Minibinder designs against a bacterial RelE/StbE family toxin

The target is a bacterial addiction module toxin of the RelE/StbE family.

Target sequence: MKVVWTEPARQDLRQIFEYIAEDSPKAASKLLSIIQERAVLLQDNPHMGRMGRVDGTRELVIAGTTYILPYRVKDNQIQILAVFHEARQWPETFELN

Starting binder: RPIDPETVAALIERYYHLFGGSGDYRSFREKVRRAPTDEEIRRIAREFLDALDADFAAAARDR

Computed backbone of the complex, before any changes:
């Protein structure tokens, strides 16, 4: 089952990288490595994430980081919906199109 | 604080593989490795991110 990055998730990740990479390219590279590794695991285990706060979604906690990947399984795809920083208050319900 | 070109080259490669773009990430990676200044490294990294976003926008139009 293929992992697909939605446009909001890509924009979230780009913003995180621009912020971190200006200050620490090594930290950004490490975060990417962990996210990539977890996305590969998700391909083989689509339901490994927790049931999400929004109906029809799941949440993959990125161990070793402060990030969470909300996702859904739809159309034989694992669709990454966003990239959230765990330490932030969840400012709003996860919005689906 | 000096930017390590190899760290940024690794960033470009990993970012590309996350999204699976069709782009020219090897060219950007080699440009970063040869860049003479931190300013040039940042410029090349920005160009890479812009090019990858353009690839996804083009792919979306083709669907």
């Amino acid at each position: 089952m293929k992992v697909v990055w939605t446009e909001p998730a890509r924009q979230d990740l780009r913003q995180i990288f621009e912020y971190i990479a200006e200050d620490s390219p090594k930290a950004a590279s490490k975060l990417l490595s962990i996210i990539q590794e977890r996305a590969v695991l998700l391909q083989d285990n689509p339901h490994m994430g927790r049931m999400g706060r929004v109906d029809g979604t799941r949440e993959l906690v990125i161990a070793g980081t402060t990030y969470i990947l909300p996702y859904r399984v739809k159309d034989n795809q694992i669709q990454i919906l966003a990239v959230f920083h765990e330490a932030r208050q969840w400012p709003e319900t996860f919005e689906l199109n | 604080r000096p930017i390590d070109p190899e760290t940024v080259a690794a960033l470009i490669e990993r970012y590309y593989h996350l999204f699976g773009g069709s782009g020219d990430y090897r060219s950007f990676r080699e440009k970063v490795r040869r860049a003479p200044t931190d300013e040039e490294i940042r410029r090349i990294a920005r160009e890479f991110l812009d090019a990858l976003d353009a690839d996804f926008a083009a792919a979306a139009r083709d669907r």

Every structure and binding effect described here is predicted by computation, not measured.

Design 1. R1N+L49D changes the binder's first residue and puts an acid on helix 3. The starting binder has no reliable placement on the target, so neither old residue has assignable contacts. With these swaps, predicted binding suffers. The variant cannot be placed either, which leaves the loss unexplained, and the starting sequence stays.

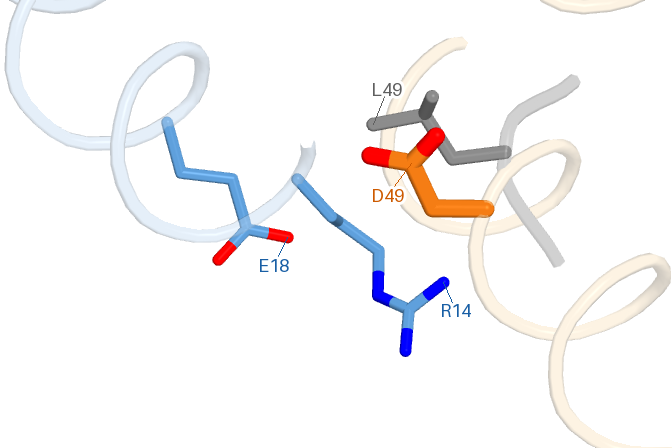
L49D beside target Arg14 and Glu18, with the old side chain in gray, the new one in orange and target residues in blue. Only one of the repeated predictions is pictured each time, with dashes for its possible hydrogen bonds; some don't hold up in repeat predictions, and the text doesn't count them.

Design 2. L49V+D50E shortens a hydrophobic side chain on helix 3 and lengthens the neighboring acid, again without known contacts. The predicted effect on binding is detrimental. Both swaps are chemically conservative, but no dependable complex emerges to show what goes wrong.

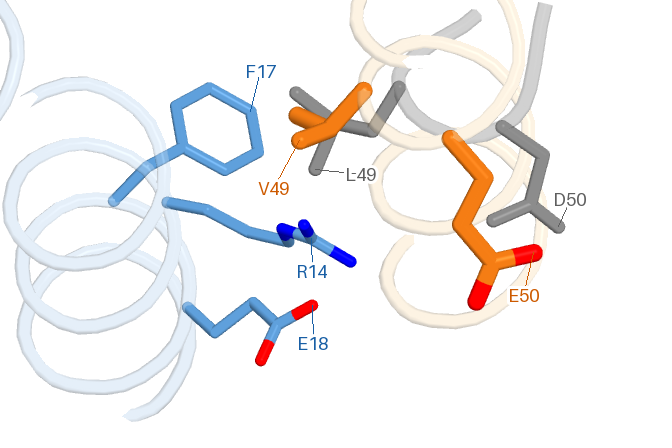
L49V+D50E with target Arg14, Phe17 and Glu18.

Design 3. R14F+D50E pairs the same longer acid with an aromatic ring in place of the binder's Arg14 on helix 1. This variant is predicted to be a weaker binder than the start. Its position remains uncertain, so contacts offer no explanation.

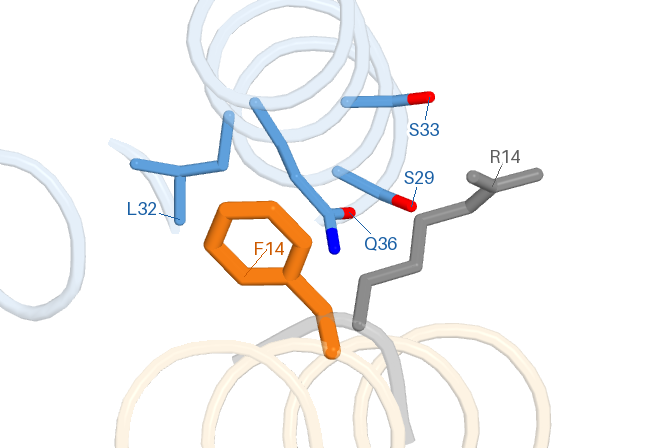
R14F with target Ser29, Leu32, Ser33 and Gln36.

Design 4. T7V+A10L+Y15I+F56V installs branched hydrophobic residues, three on helix 1 and one on helix 3, removing two aromatic rings. The predicted outcome is a loss of affinity. There is still no clear binding mode, and the swaps are dropped.

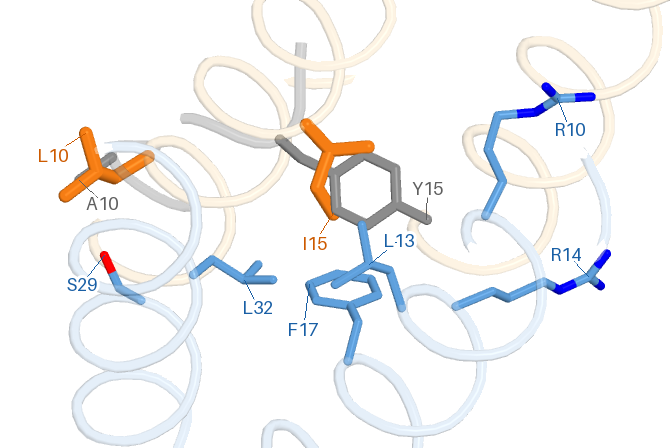
A10L+Y15I with target Arg10, Leu13, Arg14, Phe17, Ser29 and Leu32.

Design 5. L11T+L18F+F19R+D53E makes two hydrophobic positions on helix 1 polar, enlarges a third and lengthens an acid on helix 3. With these included, the binder is expected to underperform the start. Losing hydrophobic surface could matter, though without a trustworthy complex that is only a guess.

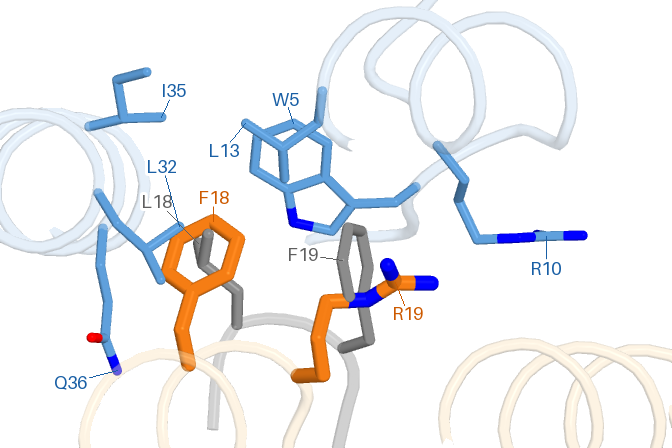
L18F+F19R with target Trp5, Arg10, Leu13, Leu32, Ile35 and Gln36.

Design 6. I3F+F19L adds a ring to the binder's opening loop and removes one from helix 1, at positions with no established partners. Here predicted binding improves, and this becomes the best design so far. The complex is now well defined: Phe3 rests against target Glu22 and Pro25, while Leu19 nestles against target Trp5, Arg10 and Leu13. Leucine may fit that patch better than a rigid ring, and aromatics often stack well on proline, so either swap could be responsible.

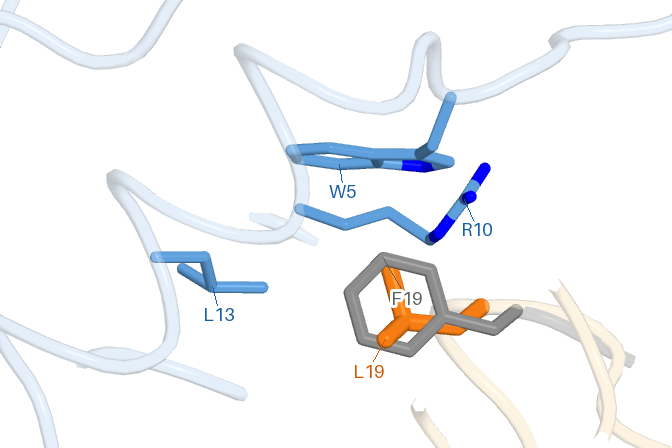
F19L with target Trp5, Arg10 and Leu13.

Design 7. L18K+L19I+F56Y alters the new Leu19, its neighbor Leu18, which contacts target Trp5, Ile35 and Gln36, and Phe56, which lies against target Arg10. The computed effect on binding is strongly detrimental. The binder no longer settles into a credible position. A likely reason is the cost of burying lysine's charge in a largely hydrophobic patch, although the other swaps may contribute.

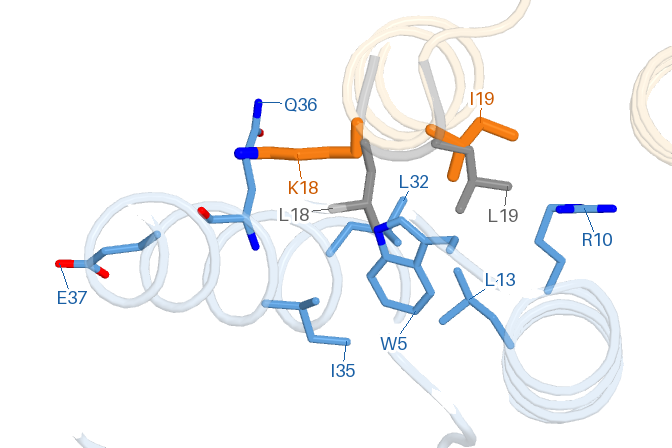
L18K+L19I, overlaid on the earlier design's pose, with target Trp5, Arg10, Leu13, Leu32, Ile35, Gln36 and Glu37.

Design 8. T7E+A60D adds two acids. Thr7 on helix 1 touches target Pro25 and Lys26, while Ala60 on helix 3 has no consistent partner. The variant is predicted to be a much stronger binder, and both swaps carry forward. Asp60 forms a salt bridge with target Arg10, and Glu7 lies against target Lys26. Elsewhere, binder Arg14 gains a hydrogen bond to target Gln36, and binder Tyr15 reaches target Arg14. Each new acid sits by a basic residue, so charge complementarity plausibly helps, though their shares cannot be separated.

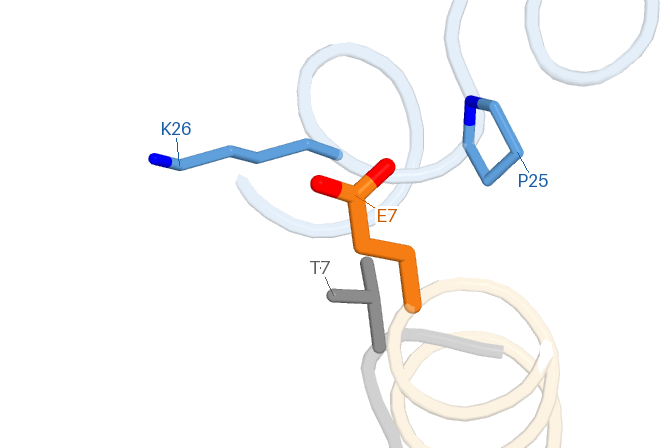
T7E with target Pro25 and Lys26.

Design 9. F3L+E7Q+R46Q+L49Y changes Phe3, on target Glu22 and Pro25, Glu7, on target Lys26, and Arg46, which only grazes target Arg14. Leu49 covers target Arg14, Phe17 and Glu18. The predicted outcome is a large loss of affinity. Tyr49 no longer contacts target Phe17, and Leu3 keeps only target Pro25. Gln46 hydrogen-bonds to target Arg14 and Glu18, but that apparently cannot offset the reduced packing and the missing charge at position 7.

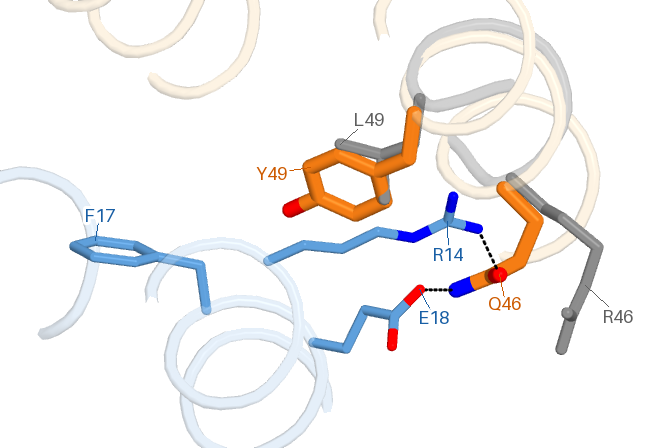
R46Q+L49Y with target Arg14, Phe17 and Glu18.

Design 10. E7D+R14W shortens the acid beside target Lys26 and replaces binder Arg14, which lies along target Leu32 and Ser33 and hydrogen-bonds to Gln36. With this pair, the binder is expected to fall far behind the best design so far. Asp7 touches target Pro25 and Lys26, and Trp14 meets target Ser33 and Gln36 without a hydrogen bond. Binder Ala45 and Phe48 also leave target Phe17. The bulky indole may be a poor match for this partly polar surface.

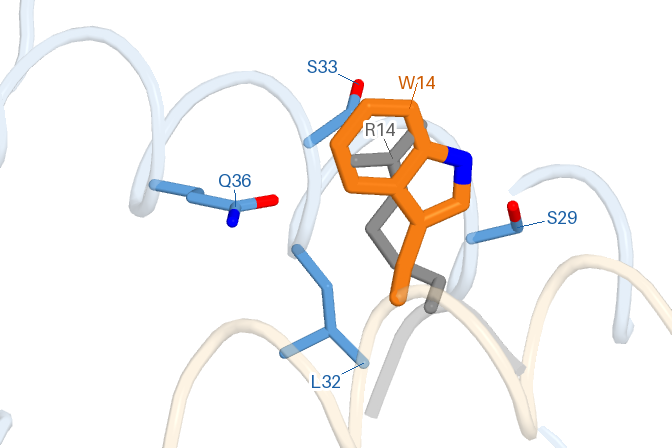
R14W with target Ser29, Leu32, Ser33 and Gln36.

Design 11. A10E+L49E+F56W replaces Ala10, which brushes target Ser29, Leu49, over target Arg14, Phe17 and Glu18, and Phe56, on target Arg10. Predicted binding suffers badly. Glu49 makes a salt bridge with target Arg14, but it loses target Phe17 and sits near the like charge of target Glu18. Trp56 adds contact with target Trp5, and Glu10 stays peripheral. The new ion pair probably does not repay the repulsion and lost hydrophobic contact.

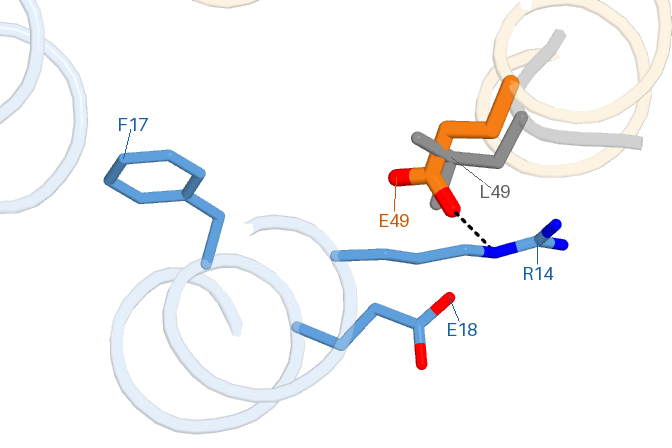
L49E with target Arg14, Phe17 and Glu18.

Design 12. R14L+Y15W changes binder Arg14 together with Tyr15, which sits among target Leu13, Arg14, Phe17 and Leu32 and hydrogen-bonds to the backbone of target Arg14. The modelled effect on binding is highly unfavorable. Trp15 keeps the same neighbors but lacks that bond. Leu14 touches target Ser29, Leu32 and Ser33, with no polar group for Gln36, and binder Arg42 loses its salt bridge to target Glu22. Packing alone seems not to replace these polar interactions.

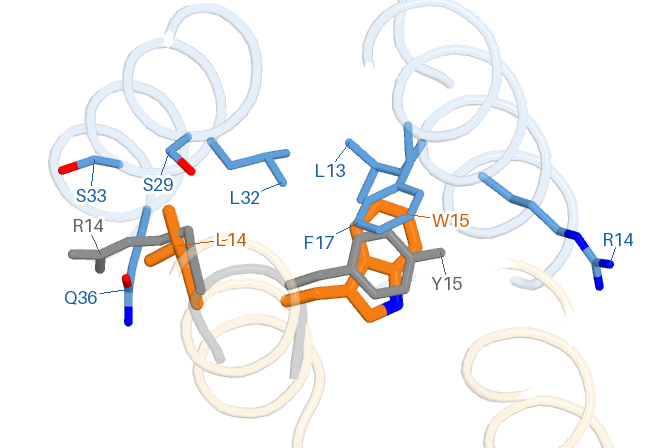
R14L+Y15W with target Leu13, Arg14, Phe17, Ser29, Leu32, Ser33 and Gln36.

Design 13. R14L+R42Y repeats the leucine swap and replaces Arg42, the helix 3 partner of target Glu22. This is predicted to be a much weaker binder than the best design so far. Leu14 sits as before, while Tyr42 hardly reaches target Ala21 and Glu22. Binder Arg46 picks up a salt bridge with target Glu18, seemingly too little to make up for the polar contacts of the two removed arginines.

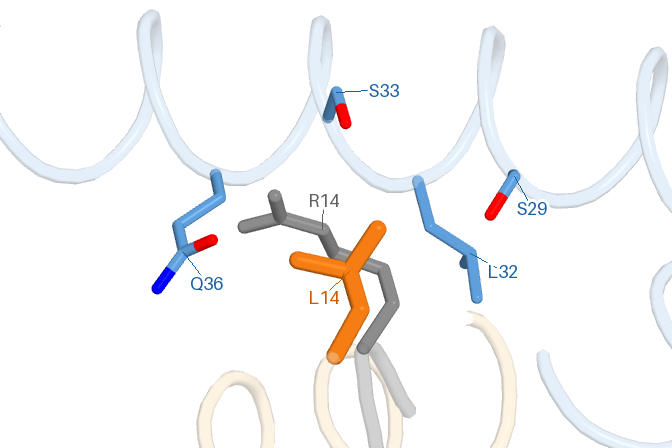
R14L with target Ser29, Leu32, Ser33 and Gln36.

Design 14. L11Y+R14Y+L49W puts aromatics at three contact positions. Leu11 on helix 1 fits against target Phe17, Pro25, Ala28 and Ser29, binder Arg14 reaches target Gln36, and Leu49 also leans on target Phe17. The prediction is a steep loss of affinity. No reliable complex remains, which suggests that the rings crowd the interface, though it does not show which one.

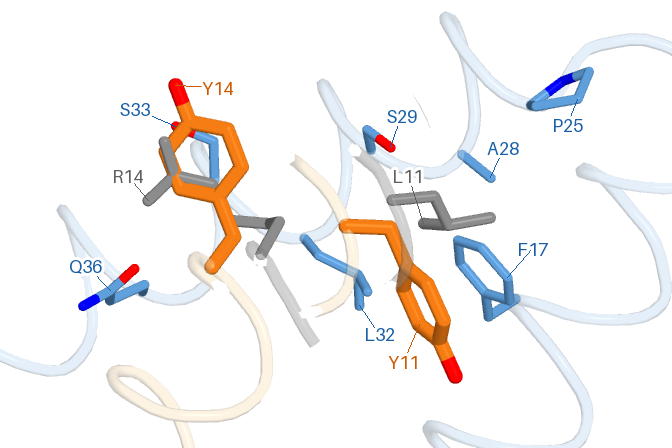
L11Y+R14Y with target Phe17, Pro25, Ala28, Ser29, Leu32, Ser33 and Gln36.

Design 15. R14Q+A45V+F56L neutralizes binder Arg14 and changes Ala45 and Phe56, which contact target Phe17 and Arg10 respectively. Carrying these swaps, the binder is expected to underperform the best design so far. Gln14 hydrogen-bonds to target Ser29 and Ser33, and Leu56 stays on target Arg10, but Val45 only skims target Phe17. Binder Leu18 also trades target Leu13 and Leu32 for Ile35. Looser packing may outweigh the new hydrogen bonds.

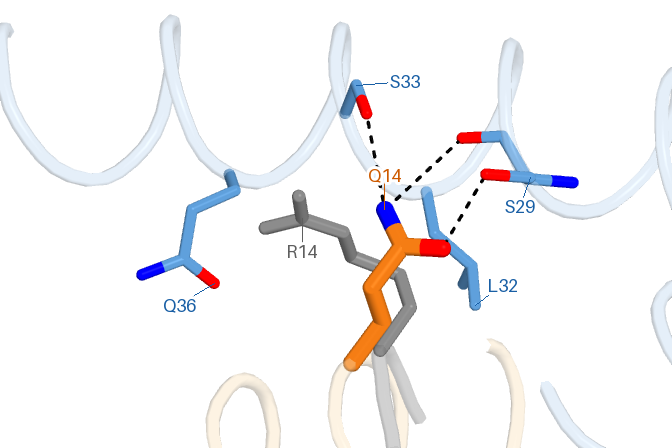
R14Q with target Ser29, Leu32, Ser33 and Gln36.

Design 16. R1Q+L11A+Y16H+A57R trims Leu11 where it meets target Phe17, Pro25, Ala28 and Ser29. Arg1 just brushes target Asp23, and Tyr16 and Ala57 have no lasting contacts. Predicted binding improves, and all four swaps are kept. Ala11 retains target Phe17 and gains a backbone hydrogen bond with target Ser29. Arg57 edges toward target Glu7, while Gln1 and His16 make no steady contact. Alanine may let helix 1 sit closer, and Arg57 may offset binder Asp60, now near that same target acid. The gain comes although binder Arg14 loses its bond to target Gln36 and binder Ala45 and Phe48 leave target Phe17, so those contacts look dispensable.

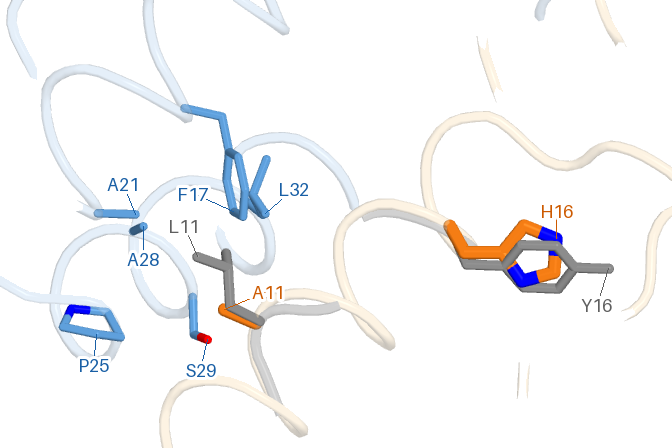
L11A+Y16H with target Phe17, Ala21, Pro25, Ala28, Ser29 and Leu32.

Design 17. R14K+R46S+L52M replaces binder Arg14, now lying on target Leu32 and hydrogen-bonded to Ser33, and Arg46, which pairs with target Glu18 but sits close to target Arg14. Leu52 has no regular target partner. The predicted effect on binding is favorable, making this the best design so far. Lys14 preserves both the Leu32 contact and the Ser33 bond, Ser46 scarcely reaches target Arg14, and Met52 stays off the interface. Relieving repulsion between arginines may be worth more than the lost salt bridge, though no swap is tested alone.

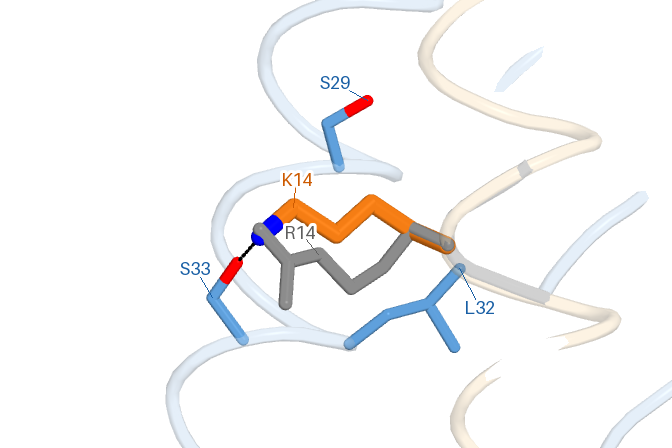
R14K with target Ser29, Leu32 and Ser33.

Design 18. A10L+H17E+D50L+F56W changes Ala10, near target Ser29, His17, against target Gln36, Asp50, salt-bridged to target Arg14, and Phe56, on target Arg10. The variant is modelled as a far weaker binder. Leu10 now presses on target Ser29 and Trp56 extends to target Glu7, but Glu17 and Leu50 keep only glancing contacts. Binder Lys14 and Leu49 also lose their hydrogen bonds. The added bulk probably cannot compensate for the lost polar interactions, particularly around target Arg14.

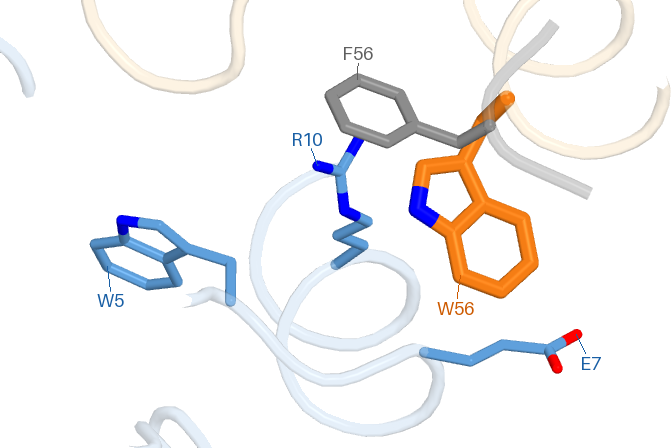
F56W with target Trp5, Glu7 and Arg10.

Design 19. L18Y+D50E+D53W enlarges Leu18, seated among target Trp5, Leu13, Ile35 and Gln36, and changes both aspartates that pair with target Arg14. Asp53 also hydrogen-bonds to target Gln11. The computed outcome is a large loss of affinity, and the binder can no longer be placed with confidence. Tyrosine may overfill the leucine's site, while tryptophan cannot supply the charge of Asp53.

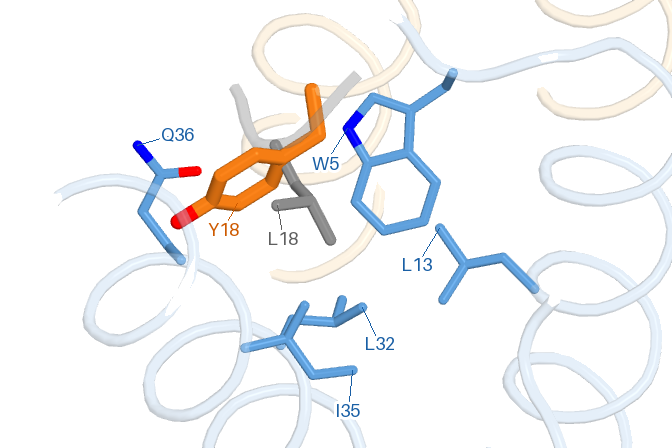
L18Y, overlaid on the earlier design's pose, with target Trp5, Leu13, Leu32, Ile35 and Gln36.

The overall best is design 17, which carries R1Q+I3F+T7E+L11A+R14K+Y16H+F19L+R46S+L52M+A57R+A60D. It has a confidently modelled interface and is predicted to bind far better than the start.

Final binder: QPFDPEEVAAAIEKYHHLLGGSGDYRSFREKVRRAPTDEEIRRIASEFLDAMDADFRAADRDR

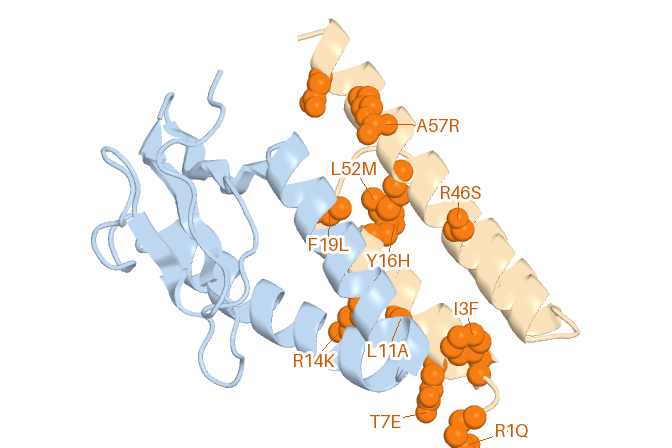
The final complex, with the target in pale blue, the binder in pale orange and side chains that differ from the start as orange spheres.

So what does this target want? On binder helix 1, the predictions favor leucines at 18 and 19 against target Trp5 and Leu13, and tyrosine at 15 among target Leu13, Arg14, Phe17 and Leu32. They also favor a small residue at 11, an acid at 7 near target Lys26, and a long basic side chain at 14 that can cross target Leu32 and hydrogen-bond nearby. In the opening loop, Phe3 covers target Glu22 and Pro25.

On helix 3, they favor Leu49 on target Phe17, flanked by complementary charges: Arg42 for target Glu22, Asp50 and Asp53 for target Arg14, Arg57 for target Glu7, and Asp60 for target Arg10, which binder Phe56 also contacts.

Because the swaps always come in groups, these preferences are inferences. With that caution, the predictions argue against charge at binder positions 18 and 49, larger rings at 11, 15, 18, 49 and 56, hydrophobic replacements at 14, and removing the acids that face target Arg14.